# Mutating a minibinder against a Xenorhabdus PfkB family carbohydrate kinase

Target, a PfkB family carbohydrate kinase from Xenorhabdus: MHRTKSNRIYFNLHLRYKAGIVRNWLSYIHTIRPNRLEAEKISGIKINSIKEAKLVTSWFHEQGVQRVVLSMGADGVYYSELDYVSGHSPAFPVDIVNNTGSGDAMMAGLVHCALAGMDFKESVYFAQRCAALVLSTELIYSLTLSPFDVENLLVLDSYR

Starting minibinder: MEPITLDGVVVIDKKPDDEKEIEEAIKELKEKAKKDGGDIEVEPSPYKNKDKKEFVIPFRIEFN

Predicted complex (target, then binder):
Amino acid sequence: MHRTKSNRIYFNLHLRYKAGIVRNWLSYIHTIRPNRLEAEKISGIKINSIKEAKLVTSWFHEQGVQRVVLSMGADGVYYSELDYVSGHSPAFPVDIVNNTGSGDAMMAGLVHCALAGMDFKESVYFAQRCAALVLSTELIYSLTLSPFDVENLLVLDSYR
Amino acid sequence: MEPITLDGVVVIDKKPDDEKEIEEAIKELKEKAKKDGGDIEVEPSPYKNKDKKEFVIPFRIEFN
Repeated sequence: MHRTKSNRIYFNLHLRYKAGIVRNWLSYIHTIRPNRLEAEKISGIKINSIKEAKLVTSWFHEQGVQRVVLSMGADGVYYSELDYVSGHSPAFPVDIVNNTGSGDAMMAGLVHCALAGMDFKESVYFAQRCAALVLSTELIYSLTLSPFDVENLLVLDSYR
Repeated sequence: MEPITLDGVVVIDKKPDDEKEIEEAIKELKEKAKKDGGDIEVEPSPYKNKDKKEFVIPFRIEFN
């Protein structure tokens, strides 16, 4: 399958302990955004520090994934783009109001930036802001990978 | 135990003219989902990227 210009597949995950199914799809995935537990179950590597986060993202690259954004909650994200850049981005300090939908917001932010042609590191920063906004509001929000939903987040973010 | 859900988008670099072109763009994805026992849902109206001539086709696969 060619994933260069025509088709780029981005995945957000809702894992239910059957990591084997996800492994069968990794060769089709351009960008994956797992949380720590999901990444551990998929890779078989425990993540106790940034060292293991780096190992896990390298493992995903070996499976064919181009961009990995490993979300670690209050520890922020460890991001990696094959043959380009990797690093740790600390979480935004937020008062958590709503613990639902922040992962969806982060994925929507990543997709928005990819379509806009933004640099990967800048895209991670933007996506973390989207997630922080959802965590800090009372809005029941589900970013089901819609560009319109990301635009609404941009409006809200402009008042911060 | 809740079903396993894979949410994603297919990004294509030109506007599909009709539903048949959308089906062609995601054909391989649908075939793999069926082989793996997943029920796939695709958004009927793909989203347009404001800054580029690329289109996003959201999908969800549930494995029961």

All structures and outcomes described here were predicted computationally and have not been checked by experiment.

## I4D+V11I

I4D+V11I was predicted to strengthen binding and became the parent for further mutations. The binder's loop residue I4 had only rested against target K18. Aspartate lay along target L15 to K18 and hydrogen-bonded to the backbone of R16, Y17 and K18, a natural role for a carboxylate facing backbone amides. Position 11, in the binder's first strand, kept its contacts with target R8, Y10 and L115, so D4 seemed the likelier contributor, though neither mutation was tested alone.

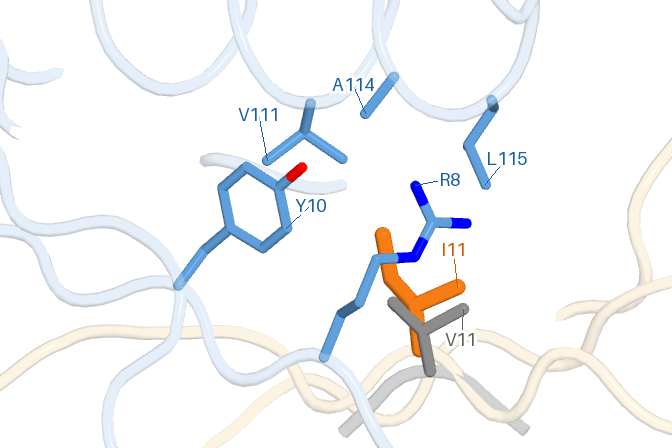
V11I beside target R8, Y10 and L115, with the old side chain gray, the new one orange and target residues blue. These views use one predicted model apiece and draw its polar contacts as dashes; the text follows the consensus of the predictions, so the two can differ.

## T5R+L6I

T5R+L6I was expected to help and was carried forward. In the first strand, arginine preserved the backbone pairing with target H14 and added packing against it. Isoleucine stayed on target F11 but exchanged W25 for L13 and L15. Its branched shape favors strands, which may have suited this pairing.

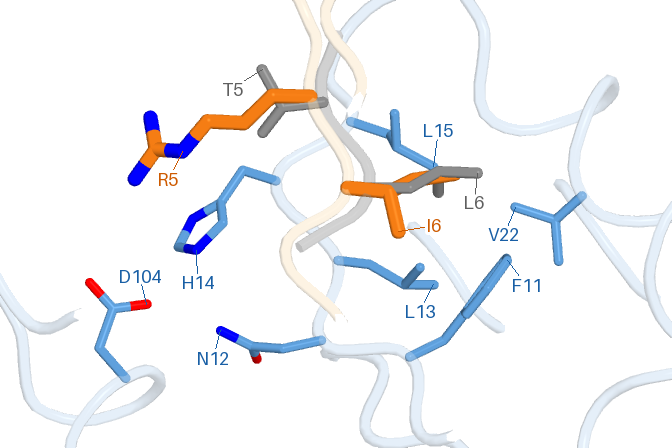
T5R and L6I near target F11, L13, H14 and L15.

## D4S+D13M

D4S+D13M was a much poorer predicted binder. Serine merely grazed the target loop and lost the hydrogen bonds to R16, Y17 and K18, probably because it was too short and uncharged. Binder M13, also in a loop, gained a backbone hydrogen bond with target S6, which did not rescue the variant.

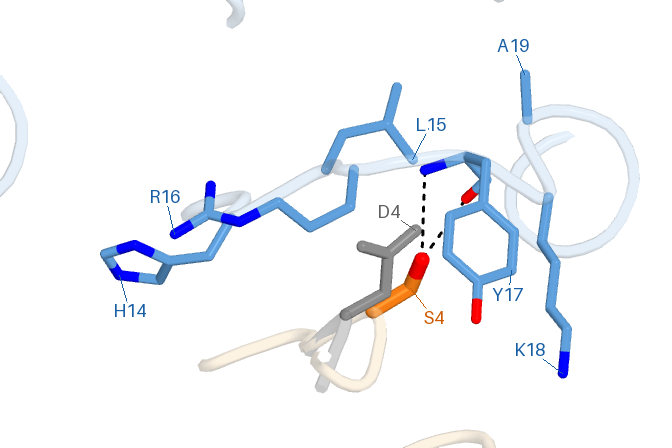
D4S beside target H14 to A19.

## K32I+I61Y

K32I+I61Y was predicted to weaken binding greatly. On the binder's helix, K32 had lain against target W25 and Y28 while hydrogen-bonding to the backbone of N24. Isoleucine retained the packing but could not supply that bond. In the fourth strand, Y61 met target W25 as isoleucine had, so any cost of its bulk was not evident from the contacts.

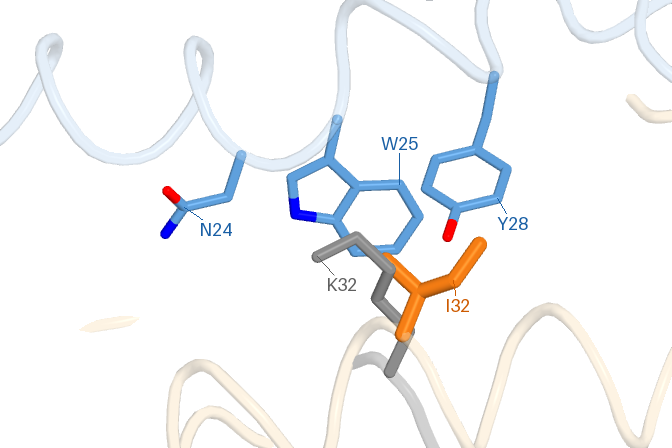
K32I with target N24, W25 and Y28.

## D4I+D7M

D4I+D7M was expected to hurt severely. Restoring isoleucine left packing on target Y17 and K18 but removed the hydrogen bonds to that loop. Methionine, in the first strand, kept the backbone pairing with target N12 and gave up a hydrogen bond to H14. Both mutations put hydrophobic groups where polar ones had found partners.

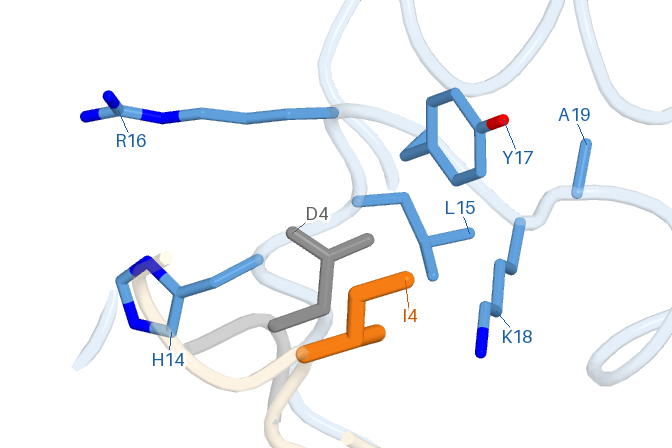
D4I near target R16, Y17 and K18.

## R5Q+K32M

R5Q+K32M gave a poorer predicted binder. Glutamine reproduced arginine's contacts with target H14. Methionine still lay against target W25 and Y28 and made a backbone hydrogen bond to W25, but the link to N24 disappeared, a plausible source of the decline.

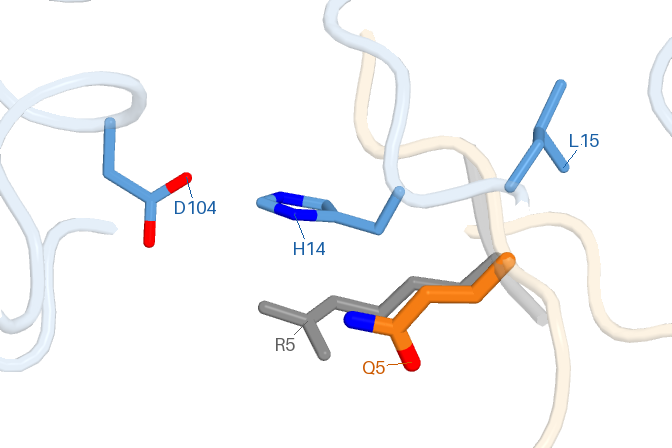
R5Q with target H14, L15 and D104.

## V9A+K32L

V9A+K32L was predicted to weaken binding. Alanine maintained the first strand's pairing with target Y10 but no longer reached L145. Leucine, like the other hydrophobic replacements for binder K32, dropped the hydrogen bond to target N24. Either loss could have mattered.

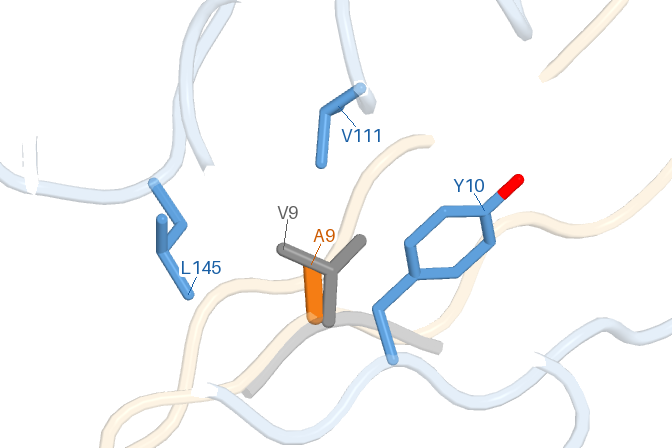
V9A near target Y10, V111 and L145.

## D4N+I61Y

D4N+I61Y was expected to hurt. Asparagine resembles aspartate in size, yet it kept only the hydrogen bond to target R16, suggesting that this loop preferred a charged carboxylate. Binder Y61 added contact with target I21 alongside W25, without saving the variant.

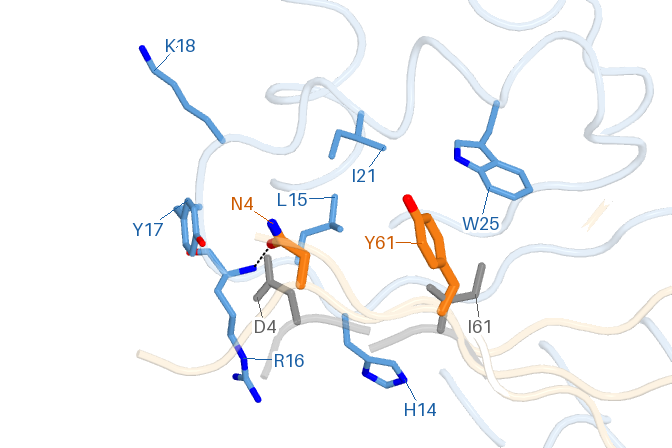
D4N and I61Y with target H14 to K18, I21 and W25.

## R5I+D7S

R5I+D7S left predicted binding about the same, and the parent was retained. Isoleucine leaned on target H14 much as arginine had. Serine traded a hydrogen bond to target H14 for one to N12 and removed a negative charge near target D104. Losses elsewhere, including packing on target L15, may have offset any benefit.

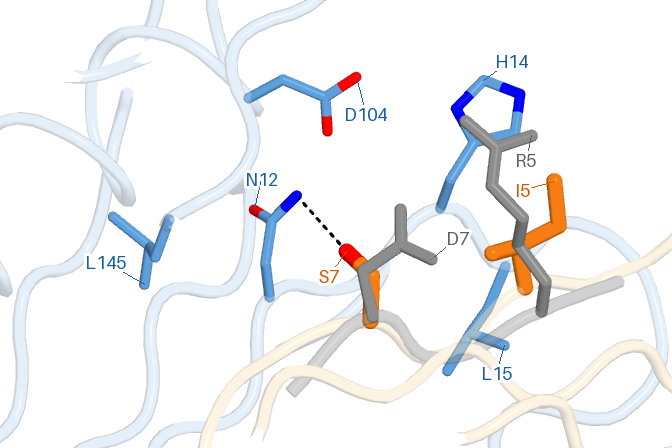
R5I and D7S near target N12, H14 and D104.

## D7T+S45R

D7T+S45R was a better predicted binder and became the parent. Threonine replaced the likely repulsion from target D104 with a hydrogen bond and also bonded to target N12, while binder R5 gained a salt bridge to D104. R45, in the third strand, only brushed target S146. The contacts pointed toward T7, although the paired mutations left that unproven.

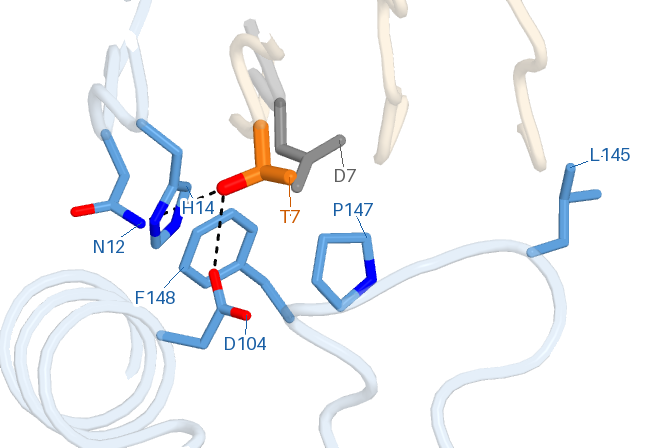
D7T with target N12, H14 and D104.

## G8F+V42T

G8F+V42T was predicted to weaken binding sharply. Glycine had scarcely met the target, whereas phenylalanine reached its I9, F11 and W25. However, binder T7 lost its side-chain hydrogen bonds and binder R5 its salt bridge, suggesting that fitting the ring disturbed the first strand. In the second strand, V42T removed only a marginal contact with target L145.

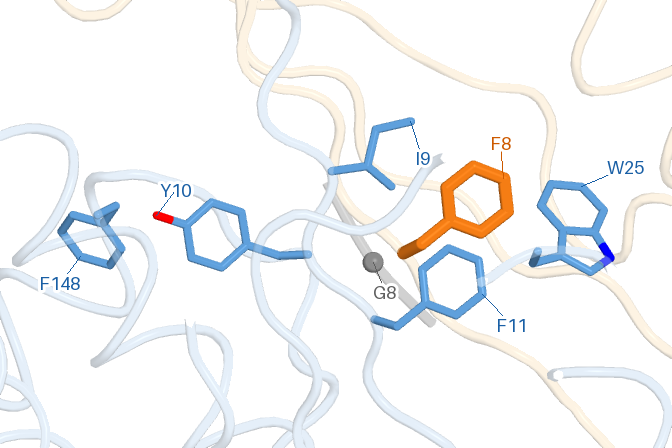
G8F among target I9, Y10, F11 and W25.

## T7V+I12L

T7V+I12L made a poorer predicted binder. Valine has nearly threonine's shape without the hydroxyl, and the side-chain hydrogen bonds to target N12 and D104 vanished, as did binder R5's salt bridge. Further along the strand, leucine gained packing on target N7. The result was consistent with a useful role for the hydroxyl.

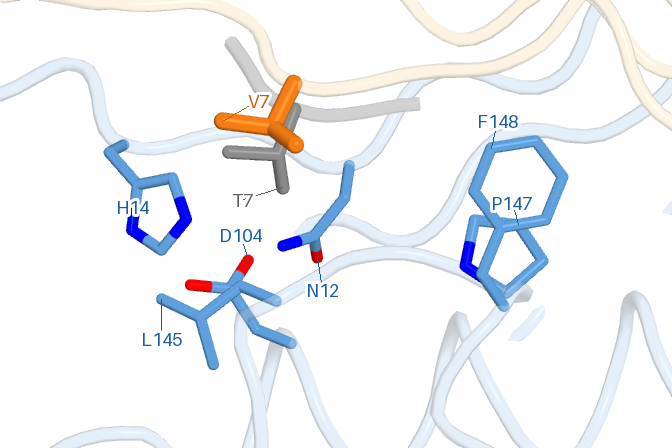
T7V beside target N12, H14 and D104.

## V10L+K32Y

V10L+K32Y made little difference to predicted binding and was not kept. Leucine sat against target I9 as valine had. Tyrosine lost the bond to target N24, but packed against target M1, W25 and Y28 and hydrogen-bonded to Y28. These new contacts may explain why it was tolerated better than the nonpolar replacements.

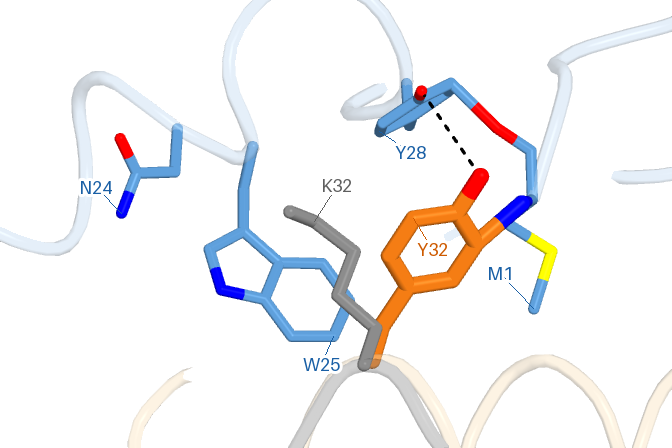
K32Y with target M1, N24, W25 and Y28.

## D18A+N49V

D18A+N49V was expected to help, and both mutations joined the parent. In the third strand, valine exchanged a hydrogen bond to the backbone of target L115 for packing on L115 and A116, a nonpolar patch suited to it. Nearby, binder Y47 and K50 gained hydrogen bonds to target H112 and A116, respectively, although salt bridges to target R8 and D104 were lost. Binder position 18, in the helix, had no lasting target contact before or after, but alanine might have stabilized that helix.

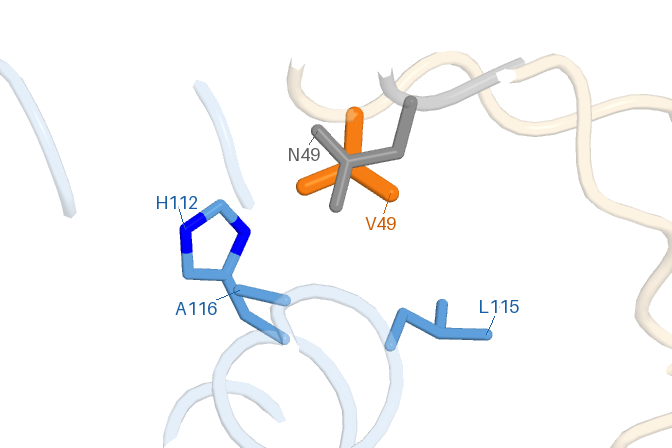
N49V near target H112, L115 and A116.

## E41F+F63L

E41F+F63L was predicted to weaken binding. In the binder's terminal loop, F63 had spanned target L15, K18 and I21, while the smaller leucine reached only K18, probably leaving hydrophobic surface uncovered. F41, in the second strand, found no consistent partner on the target.

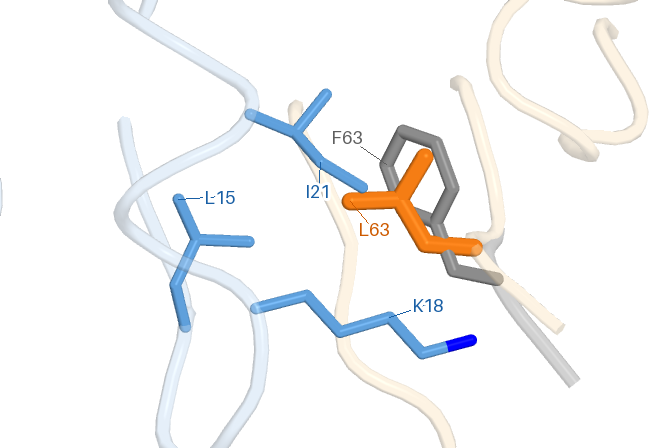
F63L with target L15, K18 and I21.

## E2D+T7R

E2D+T7R was expected to hurt. Shortening the binder's loop residue E2 removed its hydrogen bonds to target H14 and R16. Arginine formed a salt bridge with target D104 and reached L143, but gave up threonine's side-chain bond to N12. The decline could not be assigned to either mutation alone.

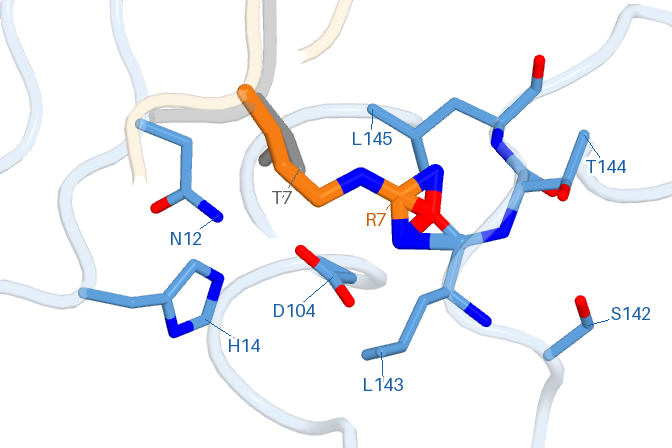
T7R near target N12, D104 and L143.

## The resulting design and what the target favored

The best design combined I4D+T5R+L6I+D7T+V11I+D18A+S45R+N49V. It was a far better predicted binder than the start, with a confidently modelled interface.

Final minibinder: MEPDRITGVVIIDKKPDAEKEIEEAIKELKEKAKKDGGDIEVEPRPYKVKDKKEFVIPFRIEFN

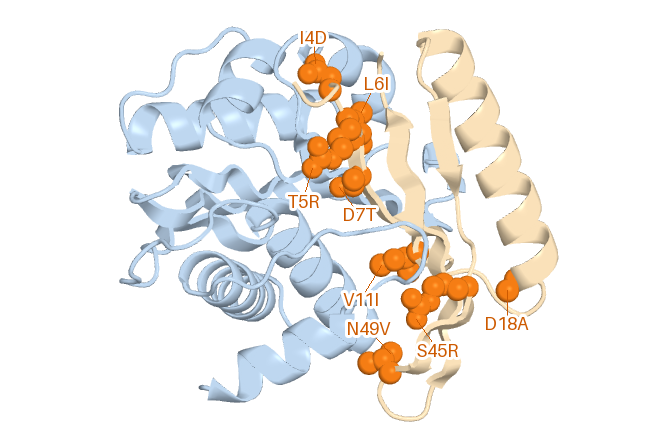
The final complex, with the target pale blue, the binder pale orange and side chains that differ from the start as orange spheres.

The predictions favored a binder strand whose positions 5, 7, 9 and 11 paired with the backbone of target H14, N12, Y10 and R8. Ahead of it, aspartate at position 4 best suited the target's R16 to K18 backbone. Threonine at position 7 linked target N12 and D104, while position 5 appeared more tolerant.

Hydrophobic binder side chains were favored around that strand: I6 and F63 on target L15, V9 and I11 on V111, V49 on L115 and A116, and I61 on W25. Binder position 32 fared best with lysine or tyrosine, which combined packing with a side-chain hydrogen bond.

Because mutations came in pairs, the individual lessons remained inferences. With that caution, the predictions argued against replacing binder D4, using nonpolar residues at 7 or 32, adding bulk at 8 or 61, and shortening the side chains at 2, 9 or 63.